The target is a DUF4440 domain-containing protein from Sphingomonas, and the sequence used here may represent just one domain of it.

Target sequence: MRSWYIVVGLALLAGPASAQGSSDPAVLKLVQSFNDARNRFDAKALDGLLAADYIEVSPRGEIDRRPEVLTFYAPEKASQVPPMSFQTQDVRRHGDSAIVIGSVDYTLPSPNGGTVTRSVRVTYVEQRVDREWKMVSVQYTGIQPPKPAS

The starting design is a minibinder of 66 residues: NKKKAKKKFRRFLKREGFEDYEEAEELFDEFWEEDEDDEDEDYDDEQLKRFFKSLLVLLKRIFRIR

In silico complex, binder last:
């Protein structure tokens, strides 16, 4: 068995299903449902969206697994959340695996009046399990200012 | 001023049971926009409360800081 793994990786990058504007509505719907359930603190809905071995990486590099995430989003912990918007930047699908790259913008009230907006880059890793797309992993990465190249 | 607001934020965090004050205060610093002329500004208490609650949501949901 030689380096056909590399060829398979290239085929994943060539992911024709992801590129053409399009969509894979089920893949993108999972991202929307995932974000909506977290905004509503709907741990039951979230439980149905996560893979059994779900893992999440925070912007600070902390790792949370299924029990920590579901406890965090329990309905009794619900609070107002800042308005947030999601923008898709790339969708890559190969068979039963998908990666969605996007950004989430959060808008906070400024203490001086007005608002402050901050963004994070988000990687969503999805797998189809028993004909349903499940969220396998999500990673949040801070978006750095572009200026400090030195 | 920012020092007074940050002290109020720490008290707010204590009431919420939050323990990681250093990381929370770093996020406070990142989102606190000071105007050049605001060293002695009176802050609206309601705007401060909304700001504190929004930071707490970010700490818990997005940044996962305790």
């Amino acid at each position: 068995m030689r380096s056909w793994y590399i060829v398979v990786g290239l085929a994943l990058l060539a992911g024709p299903a992801s590129a053409q504007g399009s969509s894979d509505p089920a893949v993108l719907k999972l991202v929307q449902s995932f974000n909506d359930a977290r905004n509503r603190f709907d741990a039951k809905a979230l439980d149905g969206l996560l893979a059994a071995d779900y893992i999440e990486v925070s912007p600070r590099g902390e790792i949370d697994r299924r029990p920590e995430v579901l406890t965090f989003y329990a309905p009794e912990k619900a609070s107002q959340v800042p308005p947030m918007s999601f923008q898709t930047q790339d969708v890559r699908r190969h068979g039963d695996s998908a990666i969605v790259i996007g950004s989430v913008d959060y808008t906070l009230p400024s203490p001086n009046g007005g608002t402050v907006t901050r963004s994070v880059r988000v990687t969503y890793v999805e797998q189809r399990v028993d004909r349903e797309w499940k969220m396998v992993s999500v990673q949040y990465t801070g978006i750095q200012p572009p200026k400090p190249a030195s | 001023n920012k020092k007074k607001a940050k002290k109020k934020f720490r008290r707010f965090l204590k009431r919420e049971g939050f323990e990681d004050y250093e990381e929370a205060e770093e996020l406070f610093d990142e989102f606190w926009e000071e105007d050049e002329d605001d060293e002695d500004e009176d802050y609206d208490d309601e705007q401060l409360k909304r700001f504190f609650k929004s930071l707490l949501v970010l700490l818990k949901r997005i940044f996962r800081i305790r």

The site spans helices, strands and loops of the target. It includes aromatic residues such as F72, Y73 and Y106, several prolines, the basic R60 and R118, and the acidic E62 and D64. Every structure and binding outcome described here is a computational prediction, not a measurement. Each round makes one or more swaps in the template, the best design so far. The first template is the starting design, which has no reliably modelled position on the target.

Round 1 swaps R to M at position 50, in the binder's third helix, and the predicted affinity for the target stays where it was. The methionine is modelled against target P109, a reasonable nonpolar pairing, but this apparently does too little to matter. The template is unchanged.

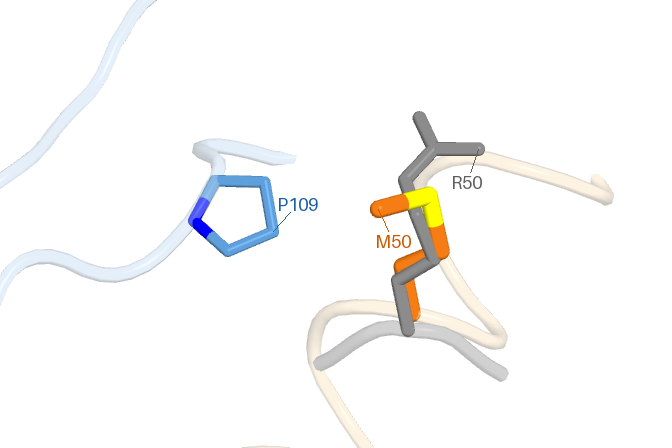
The swap of R to M at position 50 beside target P109, with the old side chain in gray, the new one in orange and the target in blue. Here and below, any dashes link polar atoms that lie close in one sampled model; the description keeps to bonds found in a majority of the models.

Round 2 changes D to E at position 38, in a binder loop, which likely makes the binder neither tighter nor looser than the template. The glutamate keeps the negative charge and reaches slightly farther, yet finds no lasting partner on the target. The swap is set aside.

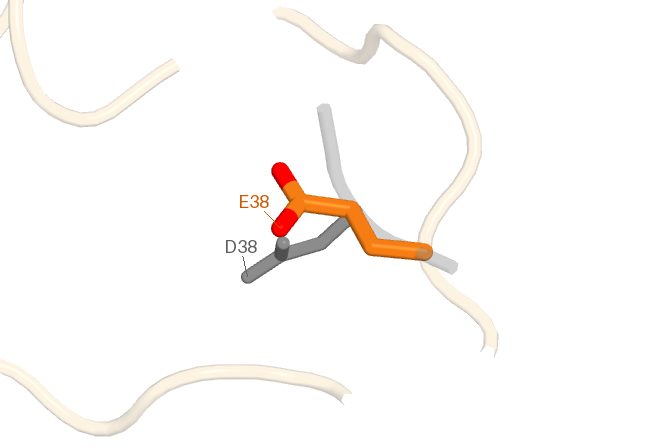
The swap of D to E at position 38, with the old binder laid onto the new pose and no target residue near enough to draw.

Round 3 tries E to Y at position 41, also in a loop, and interaction with the target is predicted to be essentially unaffected. An aromatic ring offers more surface to bury than a glutamate, but the binder's placement remains uncertain, so no contact can be interpreted. The starting design remains the template.

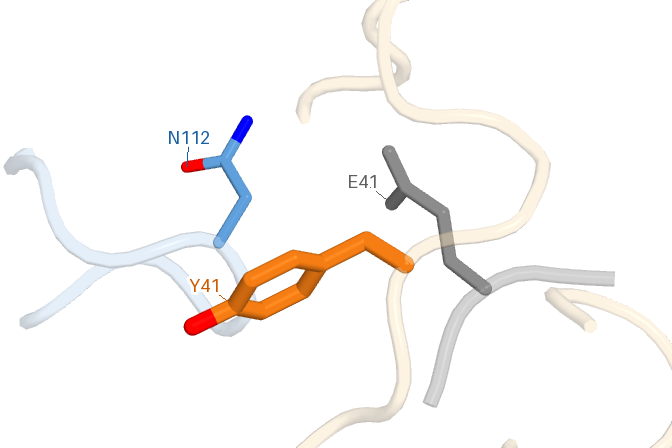
The swap of E to Y at position 41, shown with target N112.

Round 4 swaps R to M at position 61, in the third helix, and binding is expected to increase greatly relative to the template. The binder now has a definite pose. Its M61 lies against target R38, F72, Y73 and V81, with a backbone hydrogen bond to target R38. A flexible, nonpolar side chain plausibly suits this largely hydrophobic patch, where arginine would have to bury a charge near another arginine. This variant becomes the template.

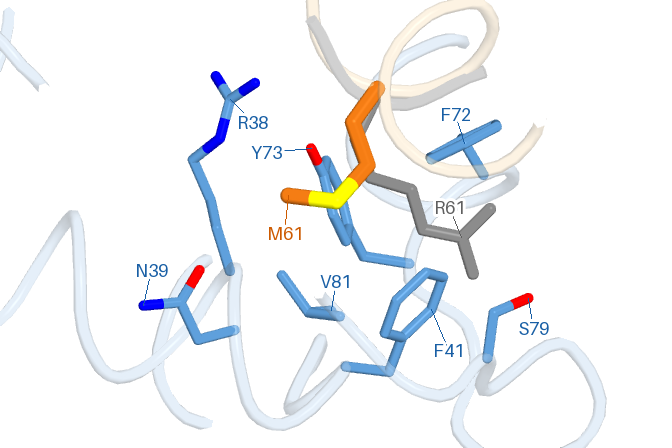
The swap of R to M at position 61, among target R38, F41, F72, Y73 and V81.

Round 5 changes F to W at position 63, at the end of the same helix, and the variant should bind more tightly than the template. The phenylalanine rested on target P59 and R60. Tryptophan keeps both, extends to target V120, and adds a backbone hydrogen bond to target R60. The larger ring probably fits this surface better, enough to outweigh the loss of binder L55's contact with target L108 and of binder M61's hydrogen bond. The swap is carried forward.

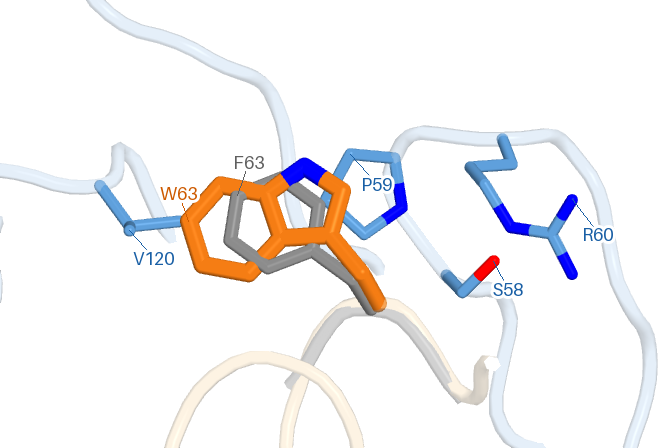
The swap of F to W at position 63, with target S58, P59, R60 and V120.

Round 6 combines D to I at position 35, Y to V at position 43, Q to R at position 47 and K to Q at position 49. With these swaps, predicted affinity rises. Binder D35 only grazed target N112, whereas I35 sits against target P111, whose nonpolar ring suits an aliphatic neighbour. Binder V43 and R47 retain their predecessors' contact with that proline, and R47 also reaches target G113. Position 49 stays out of the interface. Elsewhere, binder E34 gains a salt bridge to target R118, and binder E33 leaves target V116. Better enclosure of the proline may contribute, though no swap can be credited alone. All four enter the template.

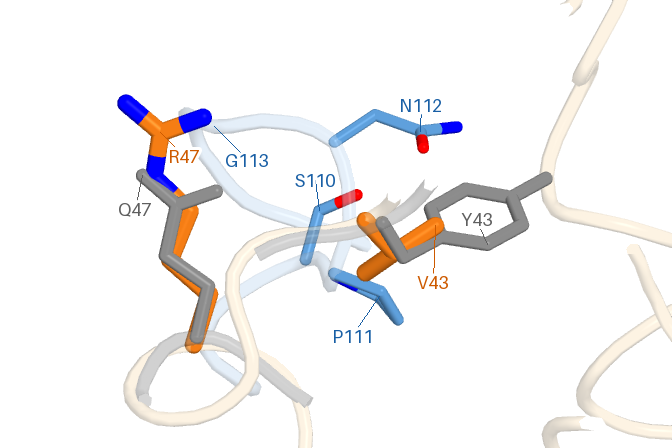
The swaps of Q to R at position 47 and Y to V at position 43, beside target S110, P111, N112 and G113.

Round 7 makes E to F at position 30, E to Y at position 36, L to I at position 48 and F to Y at position 51, which together likely make the binder looser than the template. In the second helix, binder F30 trades a marginal contact with target R118 for the target stretch from G142 to P145. Binder Y51 stays on target L108 and P111 and adds a hydrogen bond to R118, while position 36 still just brushes target N112. Binder I48, however, largely gives up leucine's hold on target P111. That loss may matter, but the contacts, mostly gains, do not clearly explain the decline. The template stands.

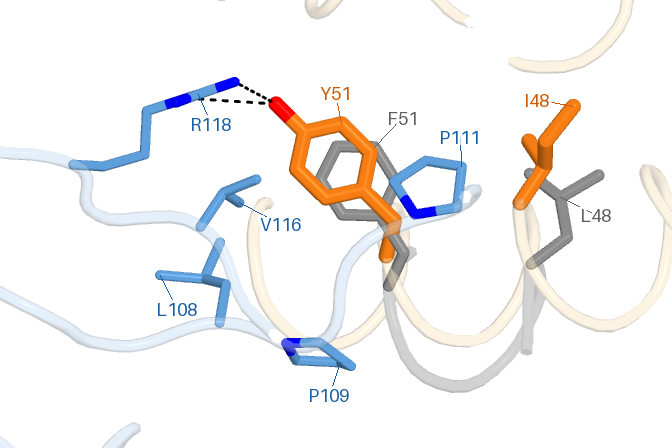
The swaps of F to Y at position 51 and L to I at position 48, with target L108, P109, P111, V116 and R118.

Round 8 introduces E to K at position 30, I to T at position 35, V to I at position 57 and I to F at position 62. Under this variant, interaction with the target is predicted to be strongly disfavoured. Binder I57 keeps target S79 and V81 but loses P82. Binder F62 keeps target Y140 but leaves P59 for V104, Y106 and V120. Both side chains are larger and may disturb the seating of the third helix. Binder K30 puts a positive charge where glutamate lay near target R118, and only skims target P145. Binder T35 holds target P111 and adds a backbone hydrogen bond to N112. The blame cannot be apportioned, and none of the swaps is kept.

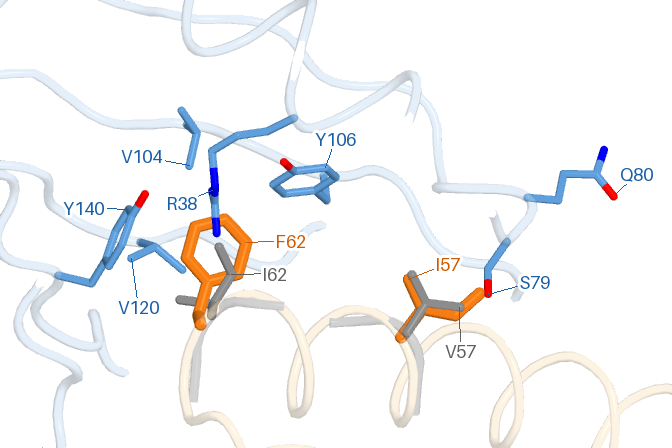
The swaps of I to F at position 62 and V to I at position 57, with target S79, V104, Y106, V120 and Y140.

Round 9 brings E to Y at position 26, E to D at position 30, F to E at position 31 and D to F at position 37, and binding is expected to decrease sharply. Binder E31 forms a salt bridge with target R118, on which the phenylalanine had rested, and binder F37 moves from the edge of target N112 onto P111. Binder Y26 and D30 make no stable contact. Meanwhile, the salt bridges from binder E23 to target R60 and from binder E34 to target R118 disappear, as does binder F51's contact with target L108. The new contacts, including a salt bridge from binder R66 to target D64, seem not to compensate. The template is retained.

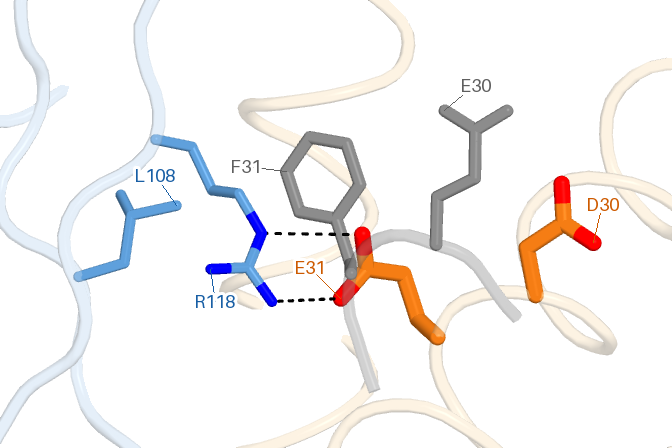
The swaps of F to E at position 31 and E to D at position 30, near target L108 and R118.

Round 10 swaps E to D at position 23, F to T at position 31 and L to V at position 58, and the variant should bind more tightly than the template. Binder D23 preserves the salt bridge to target R60, but the shorter side chain no longer brings its charge close to target E62. Position 31 shifts from target R118 to V116. Binder V58 keeps target P82 and Y106 while releasing L108. Elsewhere, binder M61 gains target F41 and M84 and binder E30 gains target P145, although binder S54 loses target L108 and binder W63 loses target V120. Reduced repulsion and a better seated methionine are both plausible causes. The three swaps are carried forward together.

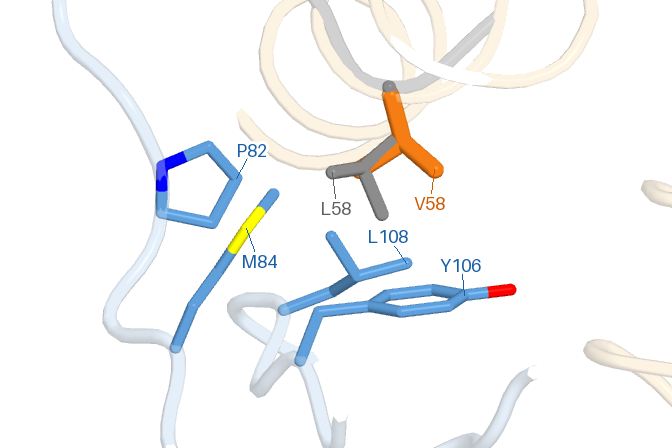
The swap of L to V at position 58, with target P82, M84, Y106 and L108.

Round 11 changes E to D at position 36, and the predicted affinity holds roughly steady. Either acid makes only glancing contact with target N112, so side-chain length probably matters little at this loop position. The template keeps E36.

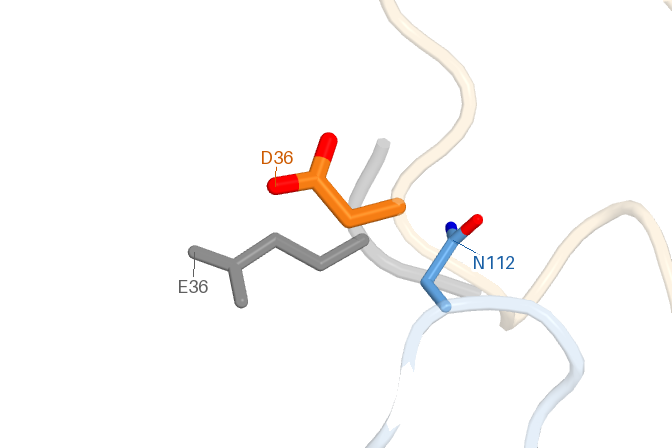
The swap of E to D at position 36, beside target N112.

Round 12 combines E to H at position 34, L to P at position 55 and R to K at position 64, which likely makes the binder much looser than the template. Binder H34 loses the salt bridge to target R118, and binder E30, T31 and I35 lose contacts with target P145 or V116. Binder P55 still touches target L108, but proline lacks a backbone amide hydrogen and may distort the third helix. In the binder's terminal loop, K64 keeps arginine's salt bridge to target D64 and adds one to E56, while leaving F72. The proline and the lost acid are reasonable suspects, though neither is tested alone. The variant is discarded.

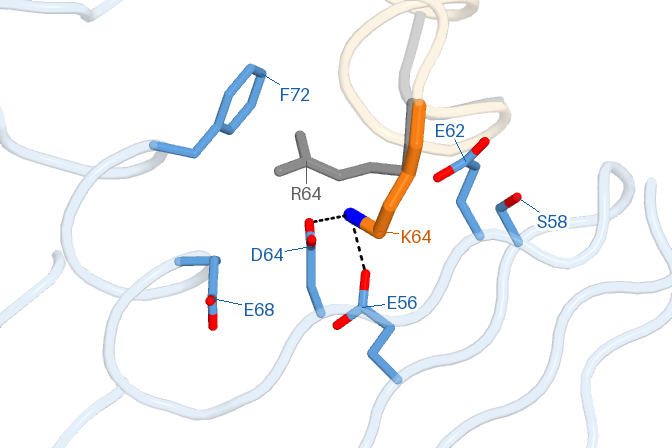
The swap of R to K at position 64, with target E56, S58, E62, D64 and F72.

Round 13 makes E to Q at position 34, R to I at position 64 and R to Q at position 66, and interaction with the target is predicted to be disfavoured. Each swap removes a charge. Binder Q34 exchanges the salt bridge to target R118 for contact with P145. Binder I64 loses the bridge to target D64 and scarcely reaches E62, and binder Q66 loses the bridges to both acids. New hydrogen bonds from binder T31 to target R118 and from binder W63 to target Y106 apparently cannot replace these pairings. The template is unchanged.

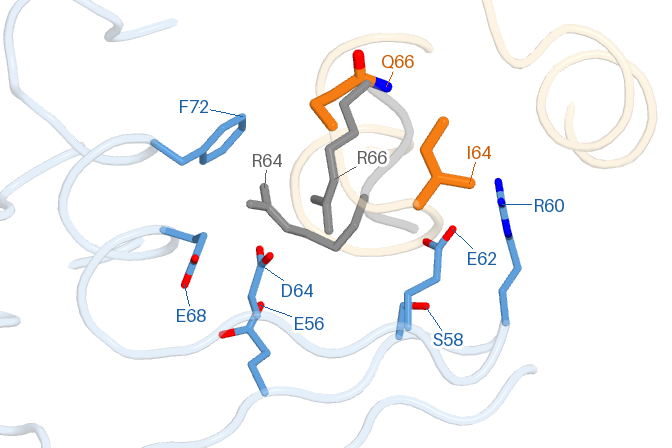
The swaps of R to I at position 64 and R to Q at position 66, with target S58, R60, E62, D64 and F72.

Round 14 swaps only R to Y at position 64, and binding is expected to decrease relative to the template. The arginine lay along target S58, E62 and F72, formed a salt bridge with D64 and hydrogen-bonded to R60 through the backbone. Tyrosine merely rests on target R60, and neighbouring binder W63 loses its own contact with that residue and its backbone hydrogen bond to target S58. This isolated swap suggests that the acidic patch prefers a long, positive side chain. Arginine stays.

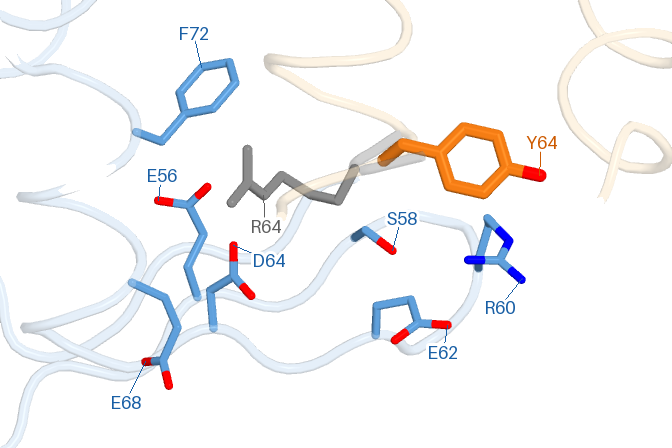
The swap of R to Y at position 64, with target S58, R60, E62, D64 and F72.

Round 15 changes R to K at position 66, and the variant should bind about as well as the template. Lysine preserves the salt bridges to target E62 and D64, suggesting that either positive group serves at the binder's terminus. The swap is not adopted.

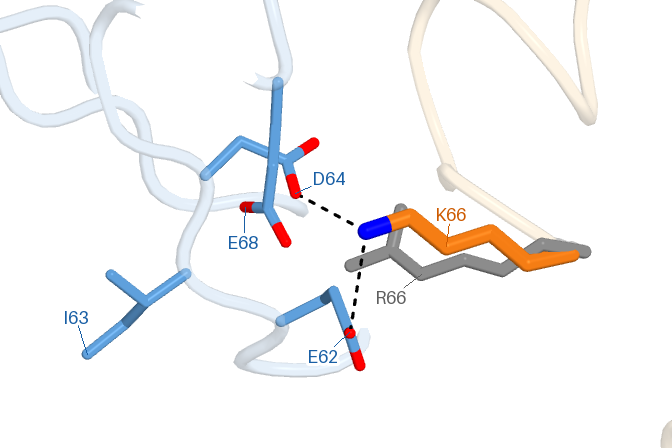
The swap of R to K at position 66, with target E62, I63, D64 and E68.

Round 16 swaps E to A at position 33, in the second helix, and the computed affinity stays about where it was. Neither side chain engages the target consistently, and binder W63's renewed contact with target V120 brings no evident benefit. The template keeps E33.

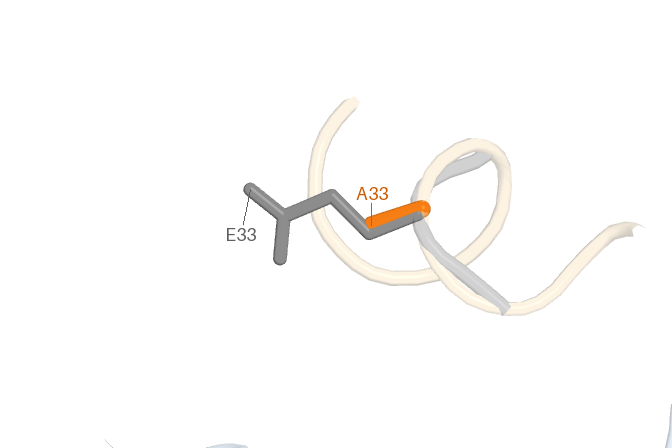
The swap of E to A at position 33, with no target residue near enough to draw.

The best design overall is the template from round 10, which carries the swaps of rounds 4, 5, 6 and 10. Its interface is confidently modelled, and it is predicted to bind far better than the starting design.

Final sequence: NKKKAKKKFRRFLKREGFEDYEDAEELFDETWEEIEDDEDEDVDDERLQRFFKSLLVVLKMIWRIR

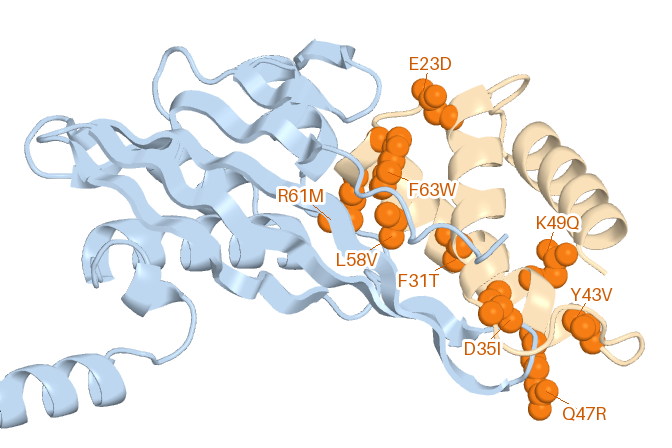
The whole final complex, with the target in pale blue, the binder in pale orange and side chains that differ from the start as orange spheres.

For this target, the predictions favour an interface built on the binder's third helix. The clearest preferences are methionine at position 61, against target F41, F72, Y73, V81 and M84, and tryptophan at position 63, over target P59 and R60. Compact aliphatic side chains at positions 57, 58 and 62 complete this face, while binder I35, V43, R47, L48 and F51 surround target P111, although these choices rest on combined swaps. Around the nonpolar contacts, the predictions favour complementary charges: an acid at position 23 for target R60, acids at positions 30 and 34 for target R118, arginine at position 64, and arginine or lysine at position 66 for target E62 and D64. They weigh against arginine at position 61 and an uncharged residue at position 64 and, less certainly, against proline within the third helix, extra bulk at positions 57 and 62, and loss of the acid at position 34. Swaps at peripheral positions such as 33 and 36 offer little on their own, and added contacts are no assurance of tighter predicted binding when established ones are given up.